# Side-chain swaps in a minibinder against CoA pyrophosphatase

The target is CoA pyrophosphatase from Actinomycetes.

Target sequence: MDAAQQADRPQVPRVASDRLRLHSPGRARTASVLVLLTDAGDDSDTNAGAPAGSGGPRVLLQQRGATLRHHPGEVAFPGGAADPGDADAAATALREAAEELAVDPASVDIGITLPPLWIPVSGFAVTPVLAWWREPHPVSPAPGEEVAAAHLVALTDLADPANRGSTLYPSGRTGPGFSVPGVPLIWGFTAGILSWLLELGGWSRPWDTGRMMELEGL

Starting binder: MTEEKKELKKKVKKSLEEFVDELAPEFMNILDEKGEYSEEEKEKYEKEFREENLKYVEKWFEKIDEEELERLEKFIERFYKLNEKIEKKE

Predicted starting complex, target first:
Amino acid sequence: MDAAQQADRPQVPRVASDRLRLHSPGRARTASVLVLLTDAGDDSDTNAGAPAGSGGPRVLLQQRGATLRHHPGEVAFPGGAADPGDADAAATALREAAEELAVDPASVDIGITLPPLWIPVSGFAVTPVLAWWREPHPVSPAPGEEVAAAHLVALTDLADPANRGSTLYPSGRTGPGFSVPGVPLIWGFTAGILSWLLELGGWSRPWDTGRMMELEGL
Amino acid sequence: MTEEKKELKKKVKKSLEEFVDELAPEFMNILDEKGEYSEEEKEKYEKEFREENLKYVEKWFEKIDEEELERLEKFIERFYKLNEKIEKKE
């Protein structure tokens, strides 16, 4: 094993994996993600920014930097670990979105905080925070290498069965994914939340679970 | 709490439980990247993932009050109406 390349990657020995699976979720570190939705695009208030004239609601996603140690290049919701000064999960989500994409917290109406989802591999309990972008505005990735791009993705594109399929993992196993033009493959936790959101609002349409999409750059 | 809100609360709880069930295989895809776990071990870990995360859903269900539930209802209604405005009936 190359110690320099493996120092930043947790190694789970096969024998020890049961112990990691038994880690208590009550001791998990906490994180939040902001699930930020725009209102309909026929609103004149969108004349201030990027979601001009599309006529449909969008969700704000970001693409992680290609040089990051964890999850390089992946599409994710804005978010991150809680800081001691955060009053609650919504505060964490808003602070991270402001830091990562210059989202003005005053432009956001917090809707509801969902139950945390414990992610044993990462050791985080991640809280999705649903919100409306009352006053959409242009966003920009923060300077540096942590965020490569912002994506305002139309819900109609996510719901389009032509853009949905199964993600093929290197192991040969599969999971759901979204392949939207101009956006890298969306998979994993992010795809799960998006899929659930579409079901919740009646957006989901039947799609082909037999269409395979390969993870590139893994 | 009104009967409509009690039904919404139960519906959302069930939706979240189903969400947890759908994510369990995704989690195993990440953990078993090298294909080193037996089918029995994978089933065990998926079950543990479900059980632990369903506790979070239960705690949320117990804590959500009528005001929070009203915000959730309004969120869902608004989200549903956006879909209706976009759909074309031809």
């Amino acid at each position: 094993m190359d110690a320099a390349q493996q120092a930043d990657r947790p190694q789970v020995p096969r024998v020890a994996s049961d112990r990691l699976r038994l880690h208590s979720p009550g001791r998990a570190r906490t994180a939040s993600v902001l699930v930020l939705l725009t209102d309909a695009g026929d609103d004149s208030d969108t004349n201030a920014g990027a979601p001009a004239g599309s006529g449909g609601p969008r969700v704000l996603l970001q693409q992680r930097g290609a040089t990051l140690r964890h999850h390089p290049g992946e599409v994710a919701f804005p978010g991150g670990a809680a800081d001691p000064g955060d009053a609650d999960a919504a505060a964490t989500a808003l602070r991270e979105a402001a830091e990562e994409l210059a989202v003005d917290p005053a432009s956001v109406d917090i809707g509801i905080t969902l139950p945390p989802l414990w992610i044993p591999v990462s050791g985080f309990a991640v809280t999705p925070v649903l919100a409306w972008w009352r006053e959409p505005h242009p966003v920009s990735p923060a300077p540096g290498e942590e965020v490569a791009a912002a994506h305002l993705v139309a819900l109609t594109d996510l719901a389009d069965p032509a853009n949905r399929g199964s993600t093929l993992y290197p192991s040969g196993r599969t999971g759901p994914g979204f392949s939207v033009p101009g956006v890298p493959l969306i998979w994993g936790f992010t795809a799960g939340i998006l899929s659930w959101l579409l079901e919740l609002g009646g957006w989901s349409r039947p799609w082909d679970t037999g269409r395979m999409m390969e993870l590139e750059g893994l | 709490m009104t009967e409509e809100k009690k039904e919404l609360k139960k519906k959302v709880k069930k939706s979240l439980e189903e969400f947890v069930d759908e994510l369990a295989p995704e989690f195993m895809n990440i953990l078993d990247e090298k294909g080193e776990y037996s089918e029995e071990e994978k089933e065990k870990y998926e079950k543990e993932f479900r059980e632990e995360n369903l506790k979070y859903v239960e705690k949320w269900f117990e804590k959500i009050d009528e005001e929070e539930l009203e915000r959730l209802e309004k969120f869902i209604e608004r989200f549903y109406k956006l879909n209706e405005k976009i759909e074309k009936k031809e």

All structures here are computer models, and every effect on binding is predicted from those models rather than measured.

1. Is E87V predicted to weaken or strengthen binding to the target? Neither; it holds steady. The binder's E87, in helix 3, has no lasting contact with the target, and valine only grazes the target's R205. A position this peripheral seems to offer a hydrophobic side chain little to cover. The starting binder remains the parent, meaning the best design so far, on which the next swap is made.

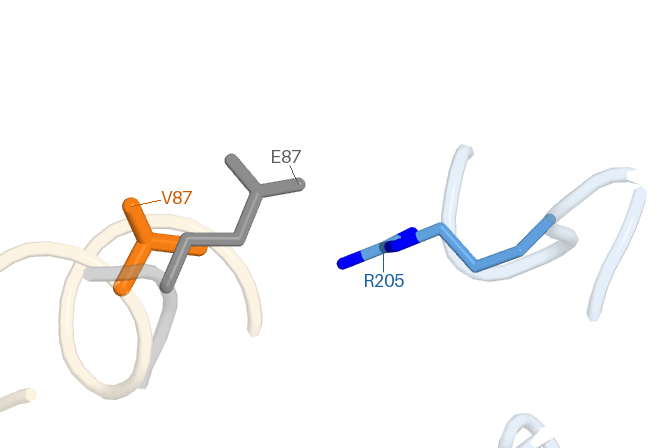
E87V beside the target's R205, with the old side chain in gray, the new one in orange and the target residue in blue. Throughout, dashed lines are the polar contacts of just the one model drawn; some don't hold up in repeat predictions, and the text doesn't count them.

2. Were the binder to carry F19L, how would it fare against the parent? Better, by prediction. In helix 1, phenylalanine lies against the target's G192, I193 and W196. Leucine keeps I193 and W196 and trades G192 for L117. The binder also resettles: its L23 meets target F189, and its S15 and E22 gain hydrogen bonds to target W196 and S195. A smaller, branched side chain that is still hydrophobic may let the helix sit more snugly. This variant becomes the parent.

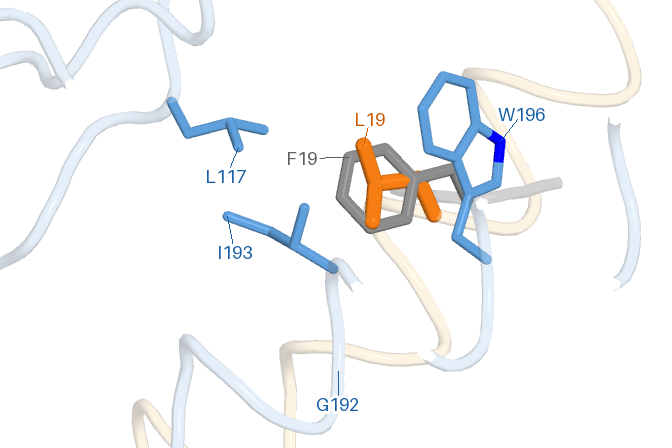
F19L among the target's L117, G192, I193 and W196.

3. Weaker or stronger in the models: the binder with E90K? Neither. Position 90 is the binder's last residue, and neither glutamate nor lysine stays in touch with the target. Reversing a charge probably matters little where it has no regular partner. The swap is not kept.

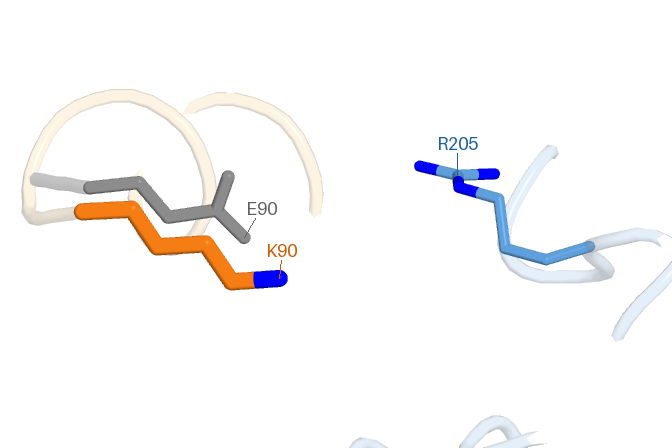
E90K shown with the target's R205.

4. Is the L19D variant a predicted improvement over the parent? No, it is a step backward. Leucine rests against the target's L117, I193 and W196, whereas aspartate only skims G192, I193 and W196. The binder moves, and its S15, E22 and E26 lose hydrogen bonds, although new polar links form to target S171 and R173. A carboxylate is costly to pull out of water, and this nonpolar patch likely offers nothing in return. L19 stays.

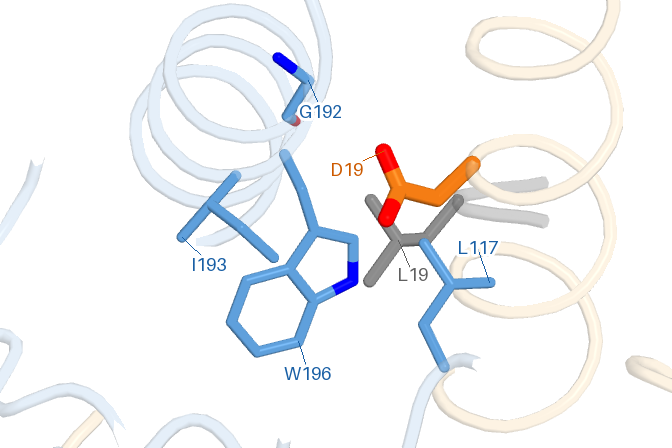
L19D among the target's L117, G192, I193 and W196.

5. Does E52D weaken or strengthen the modelled binding? Neither; it is about level. In the parent, this helix 2 glutamate only brushes the target's H23, and the shorter aspartate brushes target W118 instead. The charge is preserved and both contacts are faint, which may explain the indifference. The parent is unchanged.

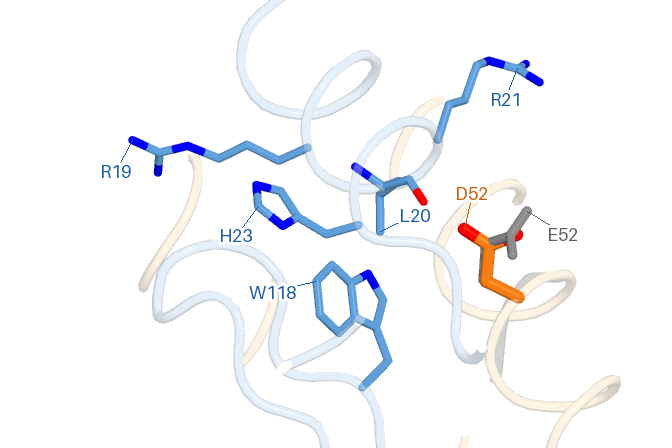
E52D with the target's R19, L20, R21, H23 and W118.

6. If the binder carried I76V, how would it compare with the parent? It is expected to be on par. Isoleucine in helix 3 leans on the target's L200, while valine, one carbon smaller, hardly reaches it. Elsewhere, binder Y56 gains a hydrogen bond to the backbone of target P25. Either the close fit to L200 is worth little or that gain offsets its loss. I76 is retained.

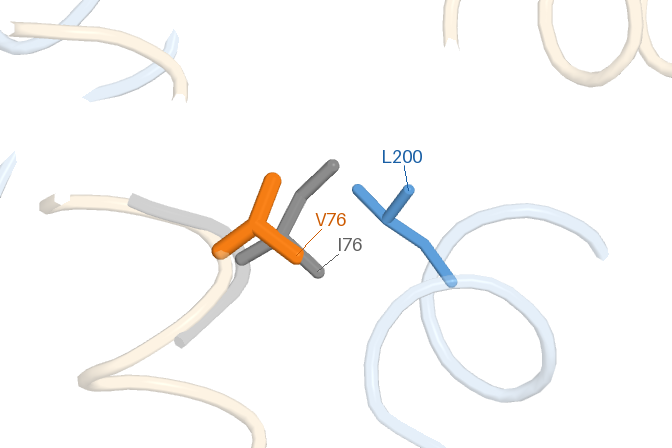
I76V next to the target's L200.

7. Weaker or stronger, as predicted: the binder with I86V? Neither. Near the end of helix 3, isoleucine and valine both sit against the target's P57 and W203. The smaller branched side chain appears sufficient to cover these two rings, but it brings no advantage, and the parent stands.

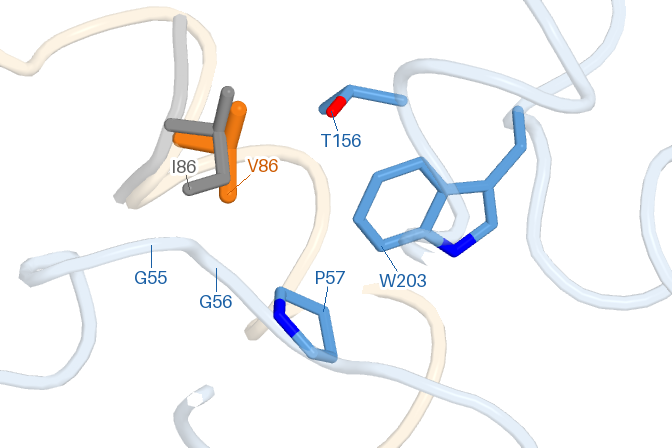
I86V with the target's P57, T156 and W203.

8. Is the L82M variant expected to bind better than the parent? No, it is on par. Leucine in helix 3 touches the target's D39, A40, P57 and W132, and methionine touches the same residues. The two are similar in bulk and both nonpolar, so the site seems to accept a branched or a flexible chain equally. L82 stays.

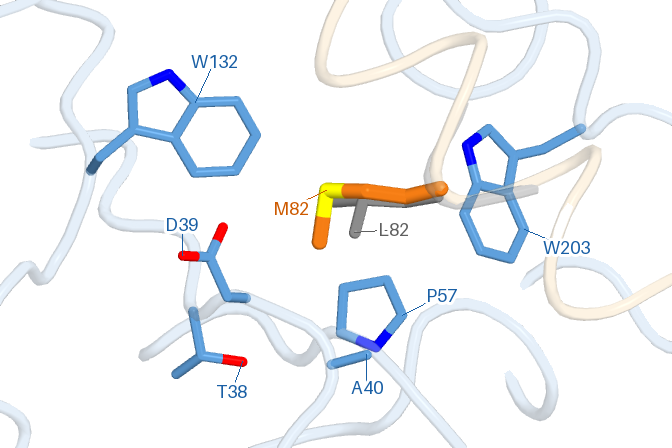
L82M among the target's D39, A40, P57 and W132.

9. Does the binder swap P25G weaken or strengthen predicted binding? Neither; it is steady. The helix 1 proline contacts the target's T174, and glycine, with no side chain, gives that up. The binder repositions, bringing its F27 and L31 against target L22 while losing polar links to target S195 and R173. These gains and losses may roughly cancel. The swap is not carried forward.

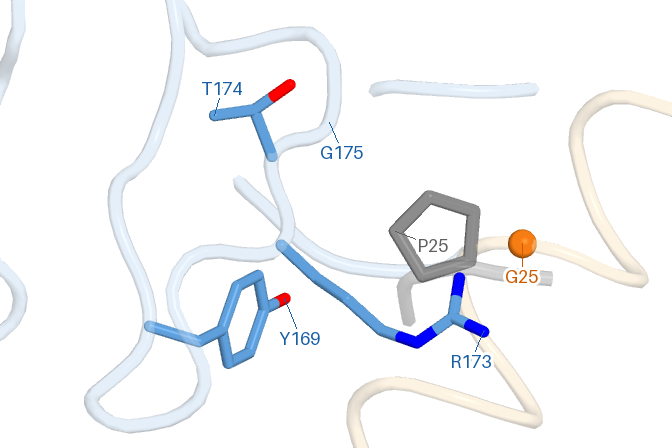
The binder's P25G near the target's Y169, R173, T174 and G175.

10. Were the binder to carry Y80T, how would it fare relative to the parent? Better, the models predict. Tyrosine in helix 3 lies across the target's G201 and G202, whereas threonine forms a hydrogen bond to the backbone of G201. Glycines leave the backbone accessible, which may suit a short hydroxyl side chain better than a large ring. Helix 1 adjusts too, and could share the credit: binder E26 moves its hydrogen bond from target Y169 to the F189 backbone, and binder L19 and F27 gain target G192 and V121. The parent is now F19L+Y80T.

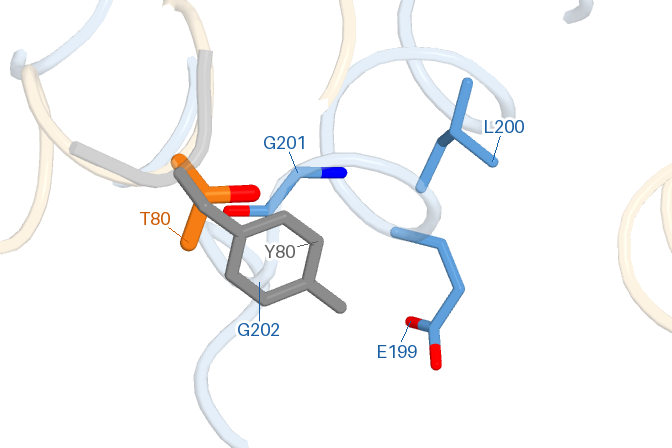
Y80T beside the target's E199, L200, G201 and G202.

11. Weaker or stronger by computation: the binder with E52Q? Neither. In the current parent, E52 lies against the target's P25 and W118, and glutamine keeps only W118. Since the amide has nearly the same shape as the acid, the result suggests that a negative charge is not needed here. The parent keeps E52.

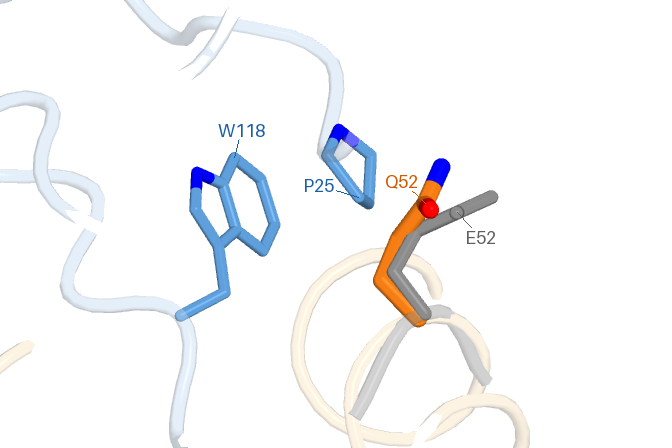
E52Q with the target's P25 and W118.

12. Does the E90Q variant improve on the parent's predicted binding? No, the two are level. Glutamine, like glutamate, finds no regular partner on the target. Negative, positive and neutral side chains have now behaved alike at this chain end, as would fit a position outside the interface. The swap is set aside.

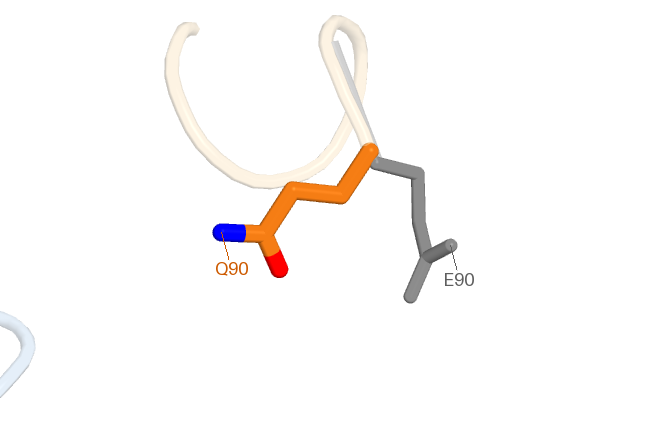
E90Q, with no target residue near enough to be drawn.

13. Is W60M expected to weaken or strengthen binding? Weaken it. Tryptophan in helix 2 spreads over the target's T113, L114 and P115 and hydrogen-bonds to the T113 backbone. Methionine keeps only P115. It has neither the broad indole ring nor its NH donor, and either loss could explain the drop, since this swap removes both together. Contacts also change farther off, where binder K42 comes close to the likewise positive target R173. W60 stays.

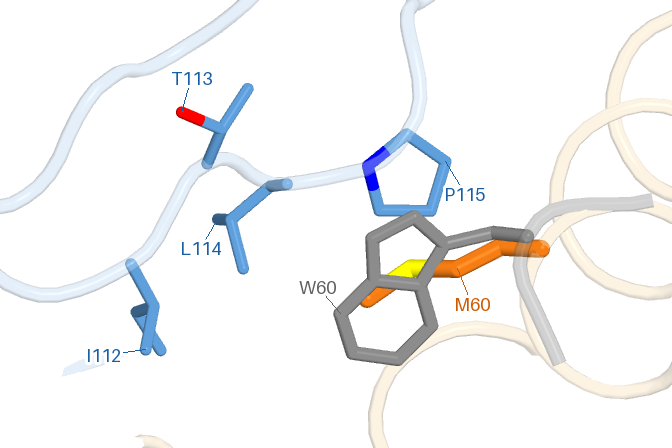
W60M along the target's I112, T113, L114 and P115.

14. With E33L, how would the binder fare against the parent? About equally, by prediction. Glutamate in helix 1 touches the target's P170, while leucine meets target Y169 as the binder settles differently. Binder E26 regains its hydrogen bond to target Y169 but loses the one to the F189 backbone. The added hydrophobicity seems to rearrange contacts without net benefit, and the parent stands.

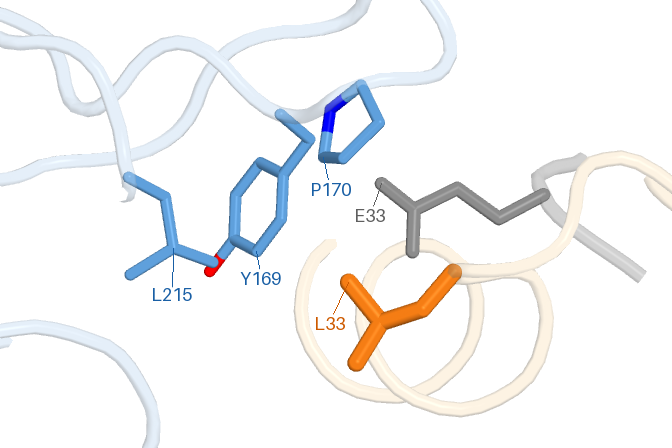
E33L near the target's Y169, P170 and L215, with the old binder superimposed on the new pose.

15. Weaker or stronger in prediction: the binder with M28L? Neither. Both methionine and leucine at this helix 1 position rest against the target's R173. Arginine has a hydrocarbon stem that nonpolar side chains can lie along, and either residue may serve that purpose. M28 is retained.

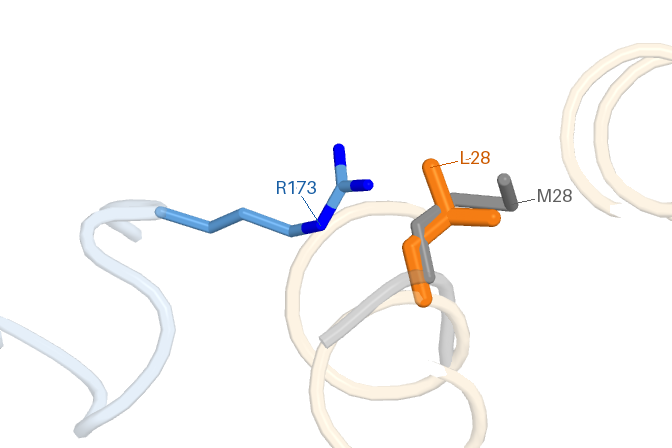
M28L next to the target's R173.

16. Is the E22L variant a computed improvement over the parent? No, it is on par. Glutamate in helix 1 contacts the target's P176, and leucine turns to target S195 and W196 instead. Leucine is a reasonable partner for tryptophan, but binder L19 meanwhile loses target G192, so the variant may simply exchange comparable contacts. The swap is not kept.

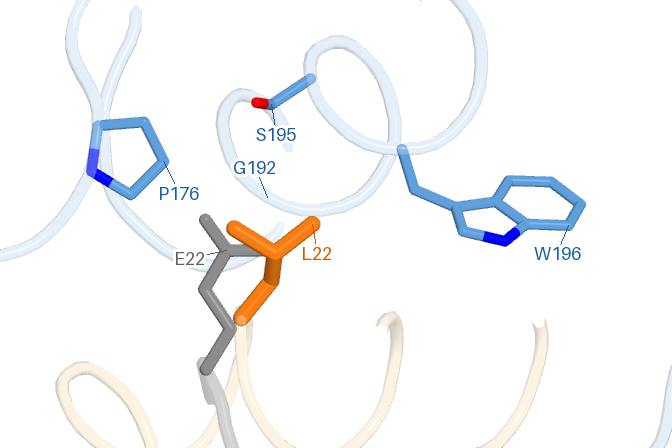
E22L with the target's P176, G192, S195 and W196.

17. Does D32H weaken or strengthen binding in the models? Neither; it holds steady. Aspartate in helix 1 touches the target's S171 and forms a salt bridge with target R173. Histidine keeps S171, adds P170 and gives up the bridge. Binder E46 pairs with R173 instead, which may compensate. The parent is unchanged.

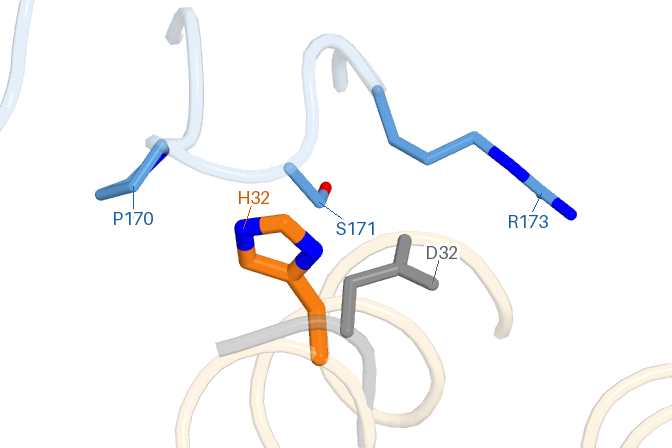
D32H beside the target's P170, S171 and R173.

The best design overall is F19L+Y80T, which is predicted to bind far better than the starting binder.

Final binder: MTEEKKELKKKVKKSLEELVDELAPEFMNILDEKGEYSEEEKEKYEKEFREENLKYVEKWFEKIDEEELERLEKFIERFTKLNEKIEKKE

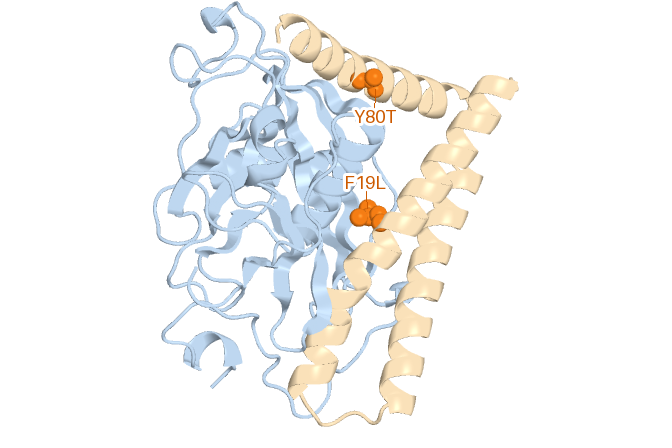
The whole final complex, with the target in pale blue, the binder in pale orange and the side chains changed by F19L+Y80T as orange spheres.

The predictions favor a binder that meets this target with all three helices, and the clearest preferences fall at one position in each. At binder position 19, facing the target's I193 and W196, they favor a medium-sized hydrophobic side chain: leucine does better than either phenylalanine or aspartate. At position 60 they favor tryptophan over methionine, probably because it both covers target T113 to P115 and bonds to the backbone there. At position 80 they favor threonine, short and able to bond to the backbone of target G201, over tyrosine.

Other binder residues carry much of the modelled interface but are never swapped, so their importance is inferred from structure alone. F75 and F79 fill a hydrophobic area around the target's L37 and W132. Binder L16 and L23 flank position 19 with further nonpolar contacts, and binder N53, Y56 and N83 hydrogen-bond to the target's backbone.

The predictions tolerate similar nonpolar side chains at binder positions 28, 76, 82 and 86, and show no gain from the swaps tried at 22, 25, 32, 33, 52, 87 and 90. What they suggest avoiding is an acidic side chain at 19, a bulky ring at 19 or 80, and the loss of the tryptophan at 60.